The starting design was a 123-residue nanobody modelled against a largely helical surface of its target, a sequence annotated as valyl-tRNA synthetase that may represent a single domain. All the structures and binding outcomes described here were computed, and none was measured.

Target sequence: MRVFLATVAGCLLATTAFAAQARALSQNERQVCGWGSQIAAEAQQAKLSGVTLYATRKRLQARKFDKPWMRMTAFGITEQTYNSRSQLKPAAIKQTYYEQCAQHAVAKR

Starting nanobody: DVQLVESGGGLVQPGGSLRLSCAASGFTSSIIYMGWFRQAPGKEREFIGAINQDGLDKFYAVSVKGRFTISRDNSKNTLYLQMNSLRPEDTAVYYCAAFVSDYTFFFAGSLYWGQGTLVTVSS

Numbering runs sequentially along each chain and follows no antibody scheme. The nanobody sat with its framework as well as its loops against the target. Framework residues F37, F47 and W113, together with A50 of CDR2, covered a patch made of target P68, W69 and M72. In CDR1, Y33 lay against target M72 and F75, and I32 against target E79. In CDR2, F59 rested on target F75 and D57 formed a salt bridge with target R57. CDR3 laid F99 across target T73, G76 and I77, while F105, F106 and F107 reached target Q100, Q80 and Y97, respectively.

The first variant changed G to R at position 35, in CDR1, and scored far below the starting design, its parent. The glycine had only grazed target M72, and with arginine there the nanobody could not be placed reliably. Glycine has no side chain, so a plausible reading is that the site had no room for a long one.

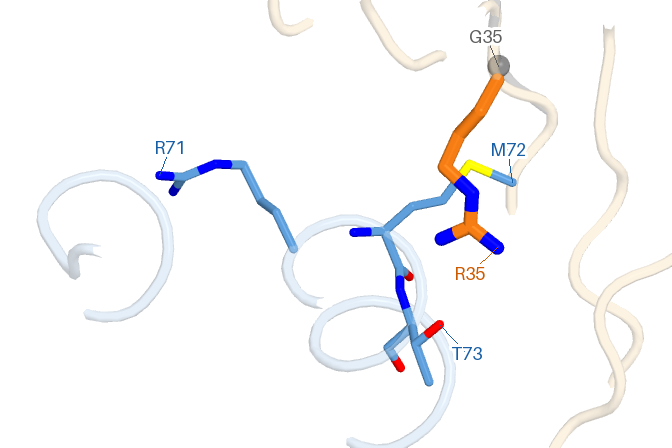
G to R at position 35, with the variant laid onto the parent's pose, showing the old residue in gray, the new one in orange and target R71, M72 and T73 in blue. Each close-up shows one of several predicted models, with close polar atoms joined by dashes; the description keeps to bonds found in a majority of the models.

Changing F to L at position 105, in CDR3, made no real difference in silico and was not kept. The phenylalanine had rested against target Q100, which the smaller leucine hardly reached, while neighbouring binder F106 picked up contact with target T96. The ring at 105 therefore seemed dispensable.

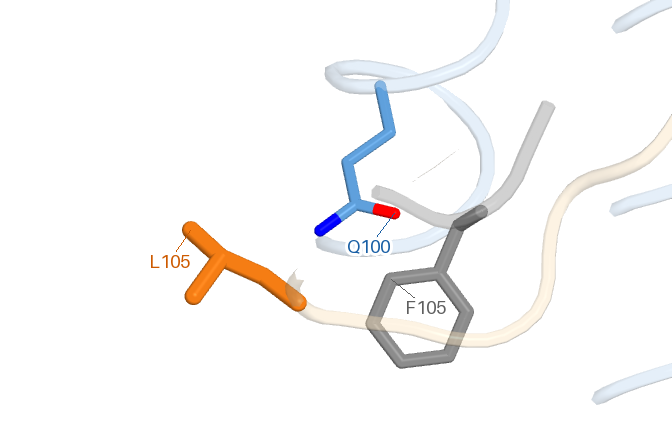
F to L at position 105 beside target Q100, with the old binder laid onto the new pose.

With L to D at position 56, in CDR2, the variant outperformed the parent in silico and took its place. The leucine had found no steady partner, whereas the aspartate formed a salt bridge with target R57, alongside binder D57. Binder F107 lost its packing against target Y97, but putting more negative charge beside the arginine apparently outweighed that loss.

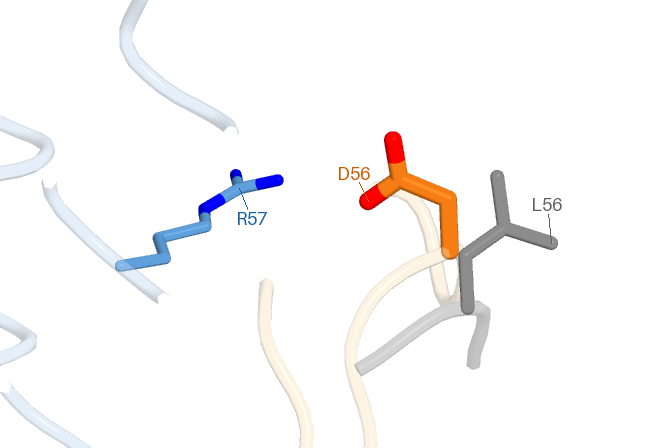
L to D at position 56, shown with target R57.

On that new parent, G to D at position 109 gave a design that was far less likely to bind, by the model. This CDR3 glycine had made only glancing contact with target Q80 and Y97, and the variant had no trustworthy pose to inspect. Aspartate may have crowded the interface, or the loop may have needed a backbone conformation that glycine adopts more easily.

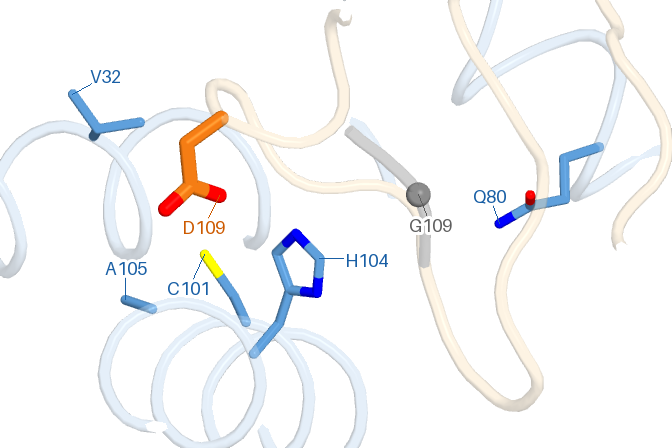
G to D at position 109, with the variant laid onto the parent's pose near target V32, Q80, C101, H104 and A105.

The mutation F to S at position 99 underperformed by a wide margin in silico. In the parent, this CDR3 ring covered target T73, G76 and I77; with serine, no convincing complex emerged. A glycine in a helix leaves a shallow hollow that a flat ring can fill, and a small polar side chain probably left the one at target G76 uncovered.

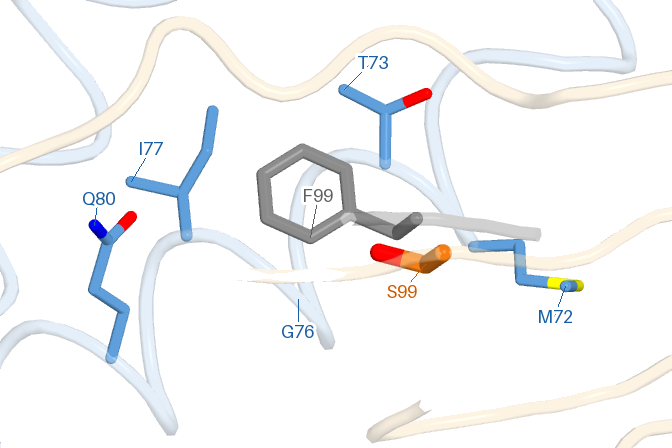
F to S at position 99, with target M72, T73, G76, I77 and Q80.

Nearby, S to Y at position 101 also scored far below the parent. The serine had hydrogen-bonded to target Q80, whereas the tyrosine simply leaned on it. The backbone of binder F106 gained a hydrogen bond to target Q100, but binder D56 lost its salt bridge with target R57. A change that far away suggests that the bulky ring shifted how the nanobody sat.

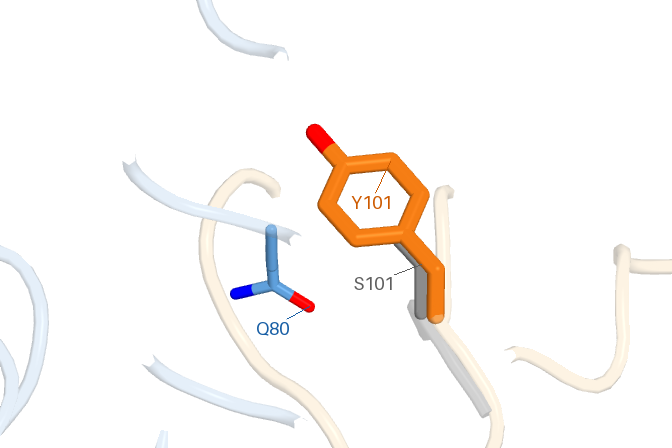
S to Y at position 101, next to target Q80.

In CDR1, I to F at position 32 was expected to give a weaker binder. The isoleucine had lain against target E79, while the phenylalanine settled on target Q80, and binder Y33 gained a hydrogen bond to target R57. The compact, branched side chain may simply have fitted this part of the helix better.

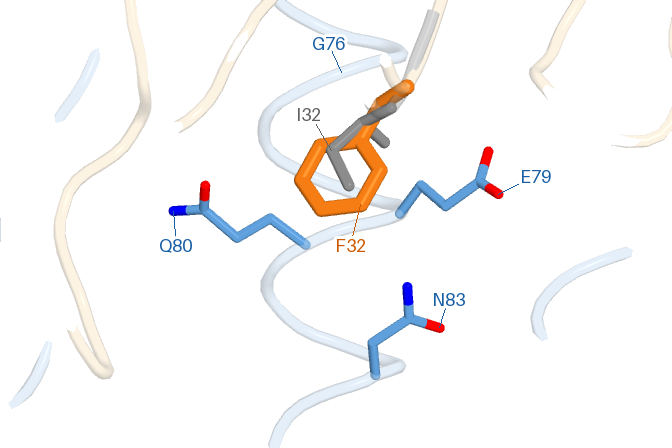
I to F at position 32, with target G76, E79, Q80 and N83.

A variant carrying D to Y at position 56 underperformed the parent in silico. The salt bridge from this position to target R57 disappeared, and tyrosine, like the original leucine, made no lasting contact. Hydrogen bonds from binder Y33 to target E79 and from binder S101 to target Q80 went too, although the binder's F106 backbone gained one to target Q100. Taken together, the residues tried at 56 pointed to negative charge as the useful property.

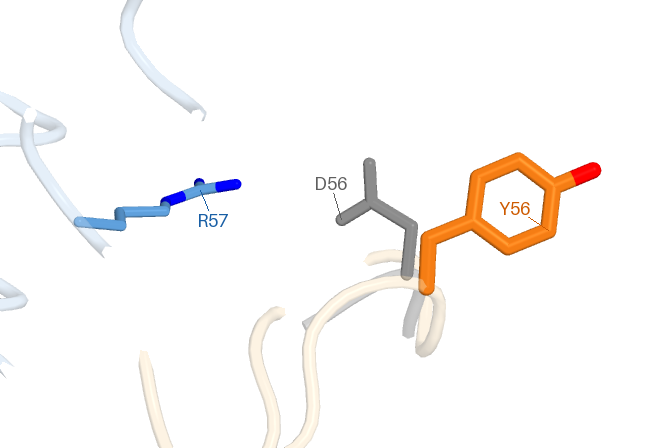
D to Y at position 56, shown with target R57.

Mutating A to Q at position 108 left the prediction about where it was, so the alanine stayed. It had nestled against target Y97 and Q100, and the longer glutamine reached along that helix to target C101 and H104. Binder F106 gained a backbone hydrogen bond to target Q100 while binder F107 lost one to target Q80, which looked like an even trade.

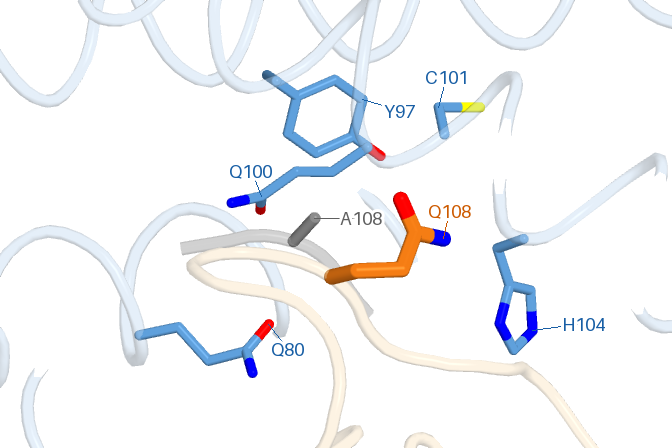
A to Q at position 108, among target Q80, Y97, Q100, C101 and H104.

Next door, F to Y at position 107 scored level with the parent and was likewise left behind. Either residue hydrogen-bonded through its backbone to target Q80 and touched target I93, but tyrosine exchanged contact with the target's loop residues S84 and S86 for its T96. The added hydroxyl appeared to be tolerated without offering any advantage.

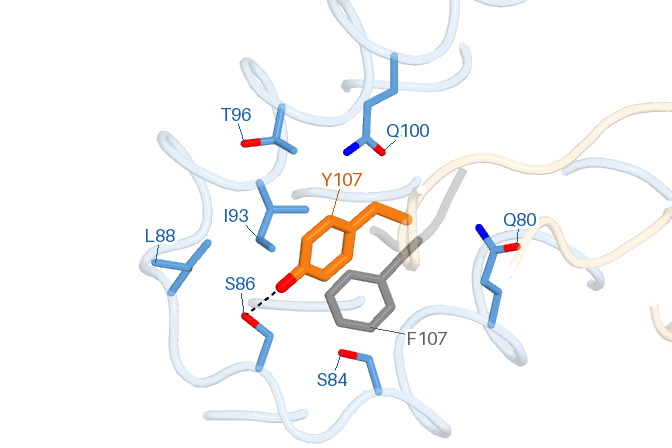
F to Y at position 107, with target Q80, S84, S86, L88, I93, T96 and Q100.

By the model, Y to W at position 33 made the nanobody less likely to bind. The tyrosine had spread over target M72, F75, G76 and E79 and hydrogen-bonded to that glutamate. Tryptophan kept the hydrogen bond but packed only against target M72 and F75. Target R57 also lost its salt bridge with binder D56 and its packing with binder D57, as though the larger ring had disturbed CDR2.

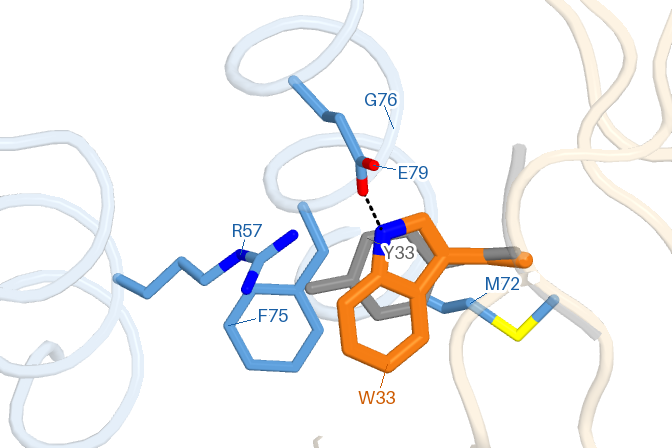
Y to W at position 33, with target R57, M72, F75, G76 and E79.

The variant with D to I at position 57 of the binder scored below the parent. Isoleucine still lay against target R57 but could not replace the aspartate's salt bridge. Binder D56 lost its own bridge to that arginine and binder Y33 its hydrogen bond to target E79, while the binder's F106 backbone gained one to target Q100. Packing alone seemed a poor substitute for complementary charge.

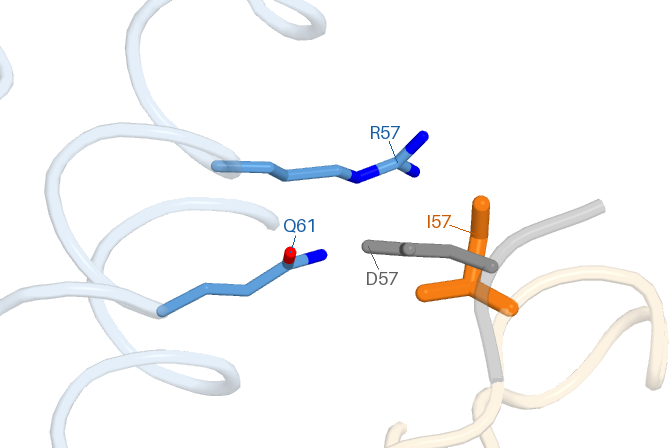
D to I at binder position 57, beside target R57 and Q61.

Changing G to D at position 35 produced what was expected to be a much weaker binder. Where glycine had lightly brushed target M72, aspartate left the complex without a dependable pose, as arginine had. Since opposite charges fared alike, the likely problem was lack of space, or the cost of burying any charge near the methionine.

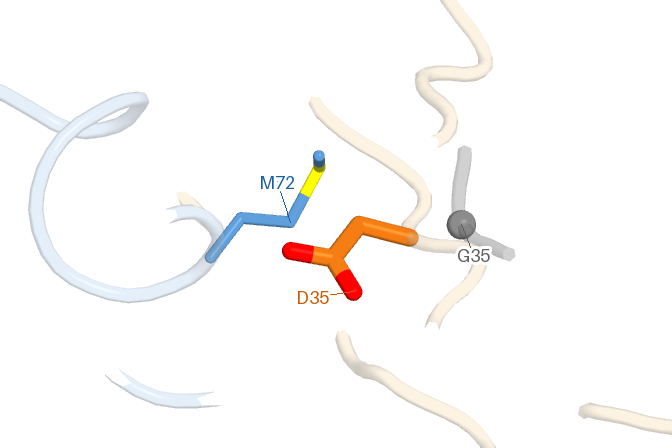
G to D at position 35, near target M72.

Toward the end of CDR3, L to Q at position 111 fell far below the parent in silico. The leucine had made only light contact with target W69, M72, T73 and K108, yet the glutamine variant could not be placed with any certainty. Those slight contacts do not explain so large an effect, though the leucine may have helped support the loop.

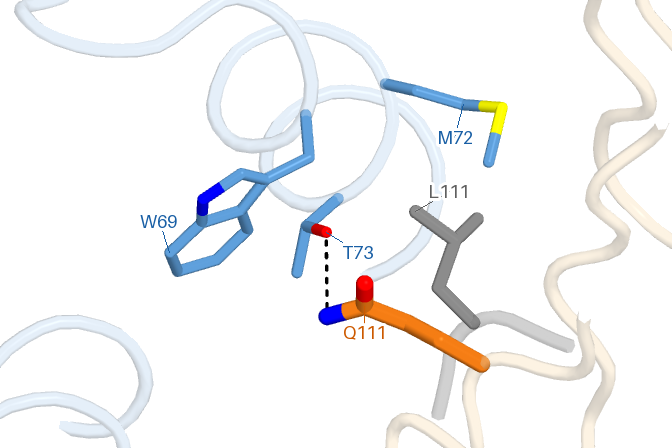
L to Q at position 111, with target W69, M72 and T73.

At the same site, L to D at position 111 was also far less likely to bind, by the model. Again, losing the leucine and its light contacts left no reliable pose. A neutral polar residue and a charged one had now behaved alike, suggesting that this spot near target W69 and M72 needed a hydrophobic side chain.

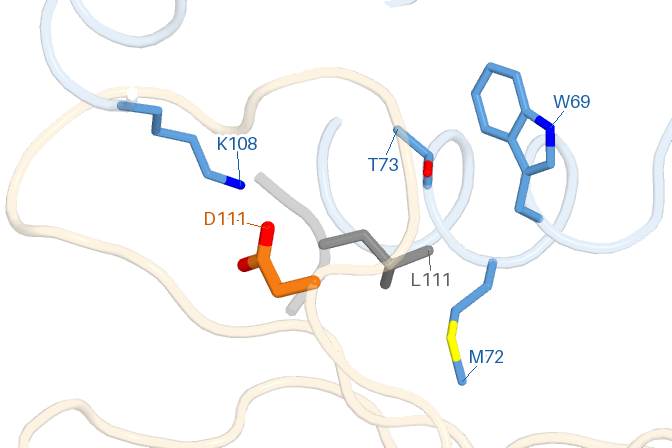
L to D at position 111, with target W69, M72, T73 and K108.

Elsewhere in CDR3, D to L at position 102 outperformed the parent by a large margin in silico, and this variant, which retained D56, became the parent. The aspartate had scarcely reached target H104, whereas leucine packed against it, and binder I32 gained contact with target G76. Hydrogen bonds from binder S101 to target Q80 and from binder S110 to target H104 were lost. A nonpolar surface probably suited the histidine ring better than a carboxylate, which is costly to strip of water.

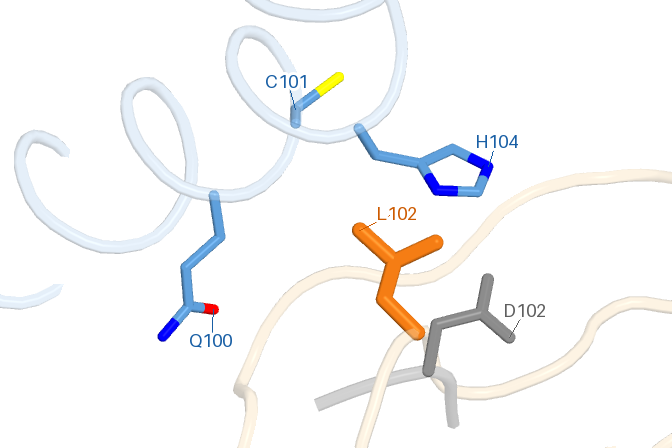
D to L at position 102, with target Q100, C101 and H104.

Against this parent, Y to R at position 33 scored far lower. Arginine replaced the tyrosine's hydrogen bond to target E79 with a salt bridge and kept contact with target M72 and F75, but it left target G76 and brought positive charge close to target R57. Binder D56 lost its salt bridge, and target E79 lost its packing with binder I32 and its hydrogen bond with binder N52 while ending up near the like charge of binder D57. New contacts from binder F59 to target Q61 and binder L111 to target M72 evidently did not compensate. As with tryptophan, replacing tyrosine seemed to unsettle the surrounding network, here with repulsion added.

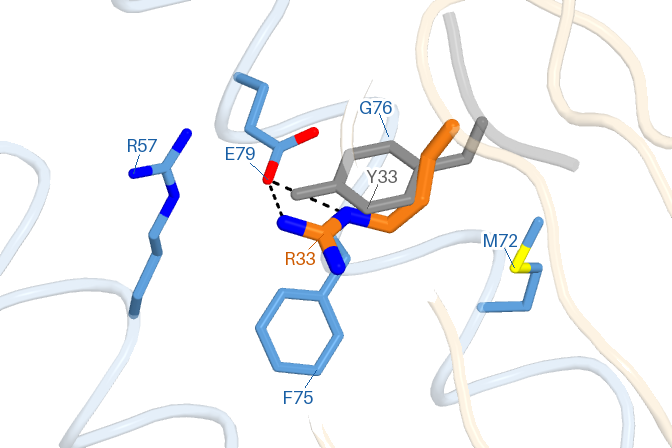
Y to R at position 33, with target R57, M72, F75, G76 and E79.

The mutation F to E at position 106 was essentially neutral in silico and was not carried forward. The backbone hydrogen bond to target Q80 survived, and the side chain moved from target Q100 to touch and hydrogen-bond with target S84. Binder F105 took over the packing against target Q100, which may explain why such different chemistry was tolerated.

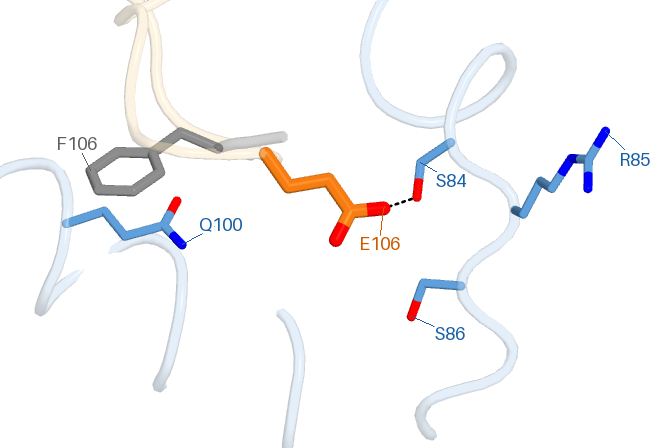
F to E at position 106, with target S84, R85, S86 and Q100.

In CDR2, N to H at position 52 was expected to make a far weaker binder. Histidine touched and hydrogen-bonded to target E79 just as asparagine had, but its neighbours changed. Binder Y33 lost its packing and hydrogen bond with that glutamate, and binder I32 came away from target G76. Binder E44 gained a salt bridge with target K67 and binder F99 gained contact with target Q80, so the larger ring may have kept its own partner at the price of shifting CDR1 and the wider pose.

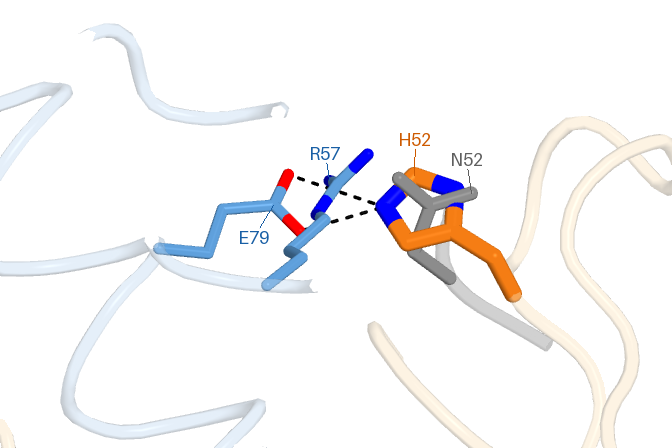
N to H at position 52, with target R57 and E79.

The best design overall carried two mutations, L to D at position 56 and D to L at position 102. It scored far above the starting nanobody, and its interface was predicted with confidence.

Final nanobody: DVQLVESGGGLVQPGGSLRLSCAASGFTSSIIYMGWFRQAPGKEREFIGAINQDGDDKFYAVSVKGRFTISRDNSKNTLYLQMNSLRPEDTAVYYCAAFVSLYTFFFAGSLYWGQGTLVTVSS

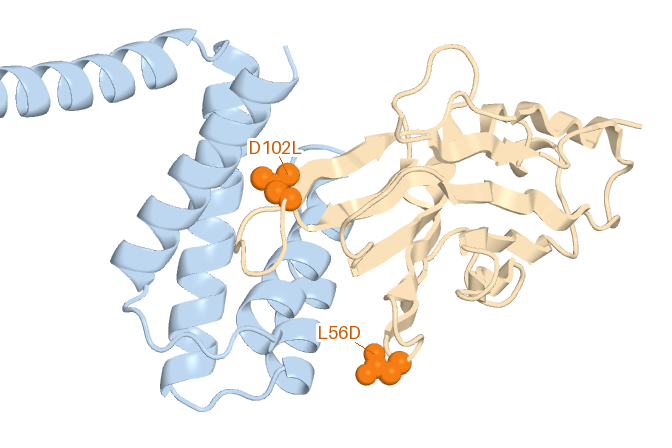
The whole final complex, with the target in pale blue, the binder in pale orange and the changed side chains, D56 and L102, as orange spheres.

For this target, the predictions favored a hydrophobic centre with carefully matched polar groups around it. Binder Y33 and F99 covered the target helix around M72, F75 and G76, flanked by the aromatic F37, F47 and F59 and by aliphatic residues at 32 and 111. Target E79 was best served by tyrosine at binder position 33 and asparagine at 52, target R57 by aspartates at 56 and 57, and target H104 by a nonpolar leucine at 102. Binder residues 106 to 108 held target Q80 and Q100 through backbone hydrogen bonds, which may be why the side-chain changes tried there mattered little.

The predictions argued against putting charged side chains in place of the binder's glycines at 35 and 109, making 99 or 111 polar, removing the negative charge at 56 or 57, and adding bulk at 32, 33, 52 or 101. They also disfavored arginine at 33, where a salt bridge to target E79 came with a like charge beside target R57.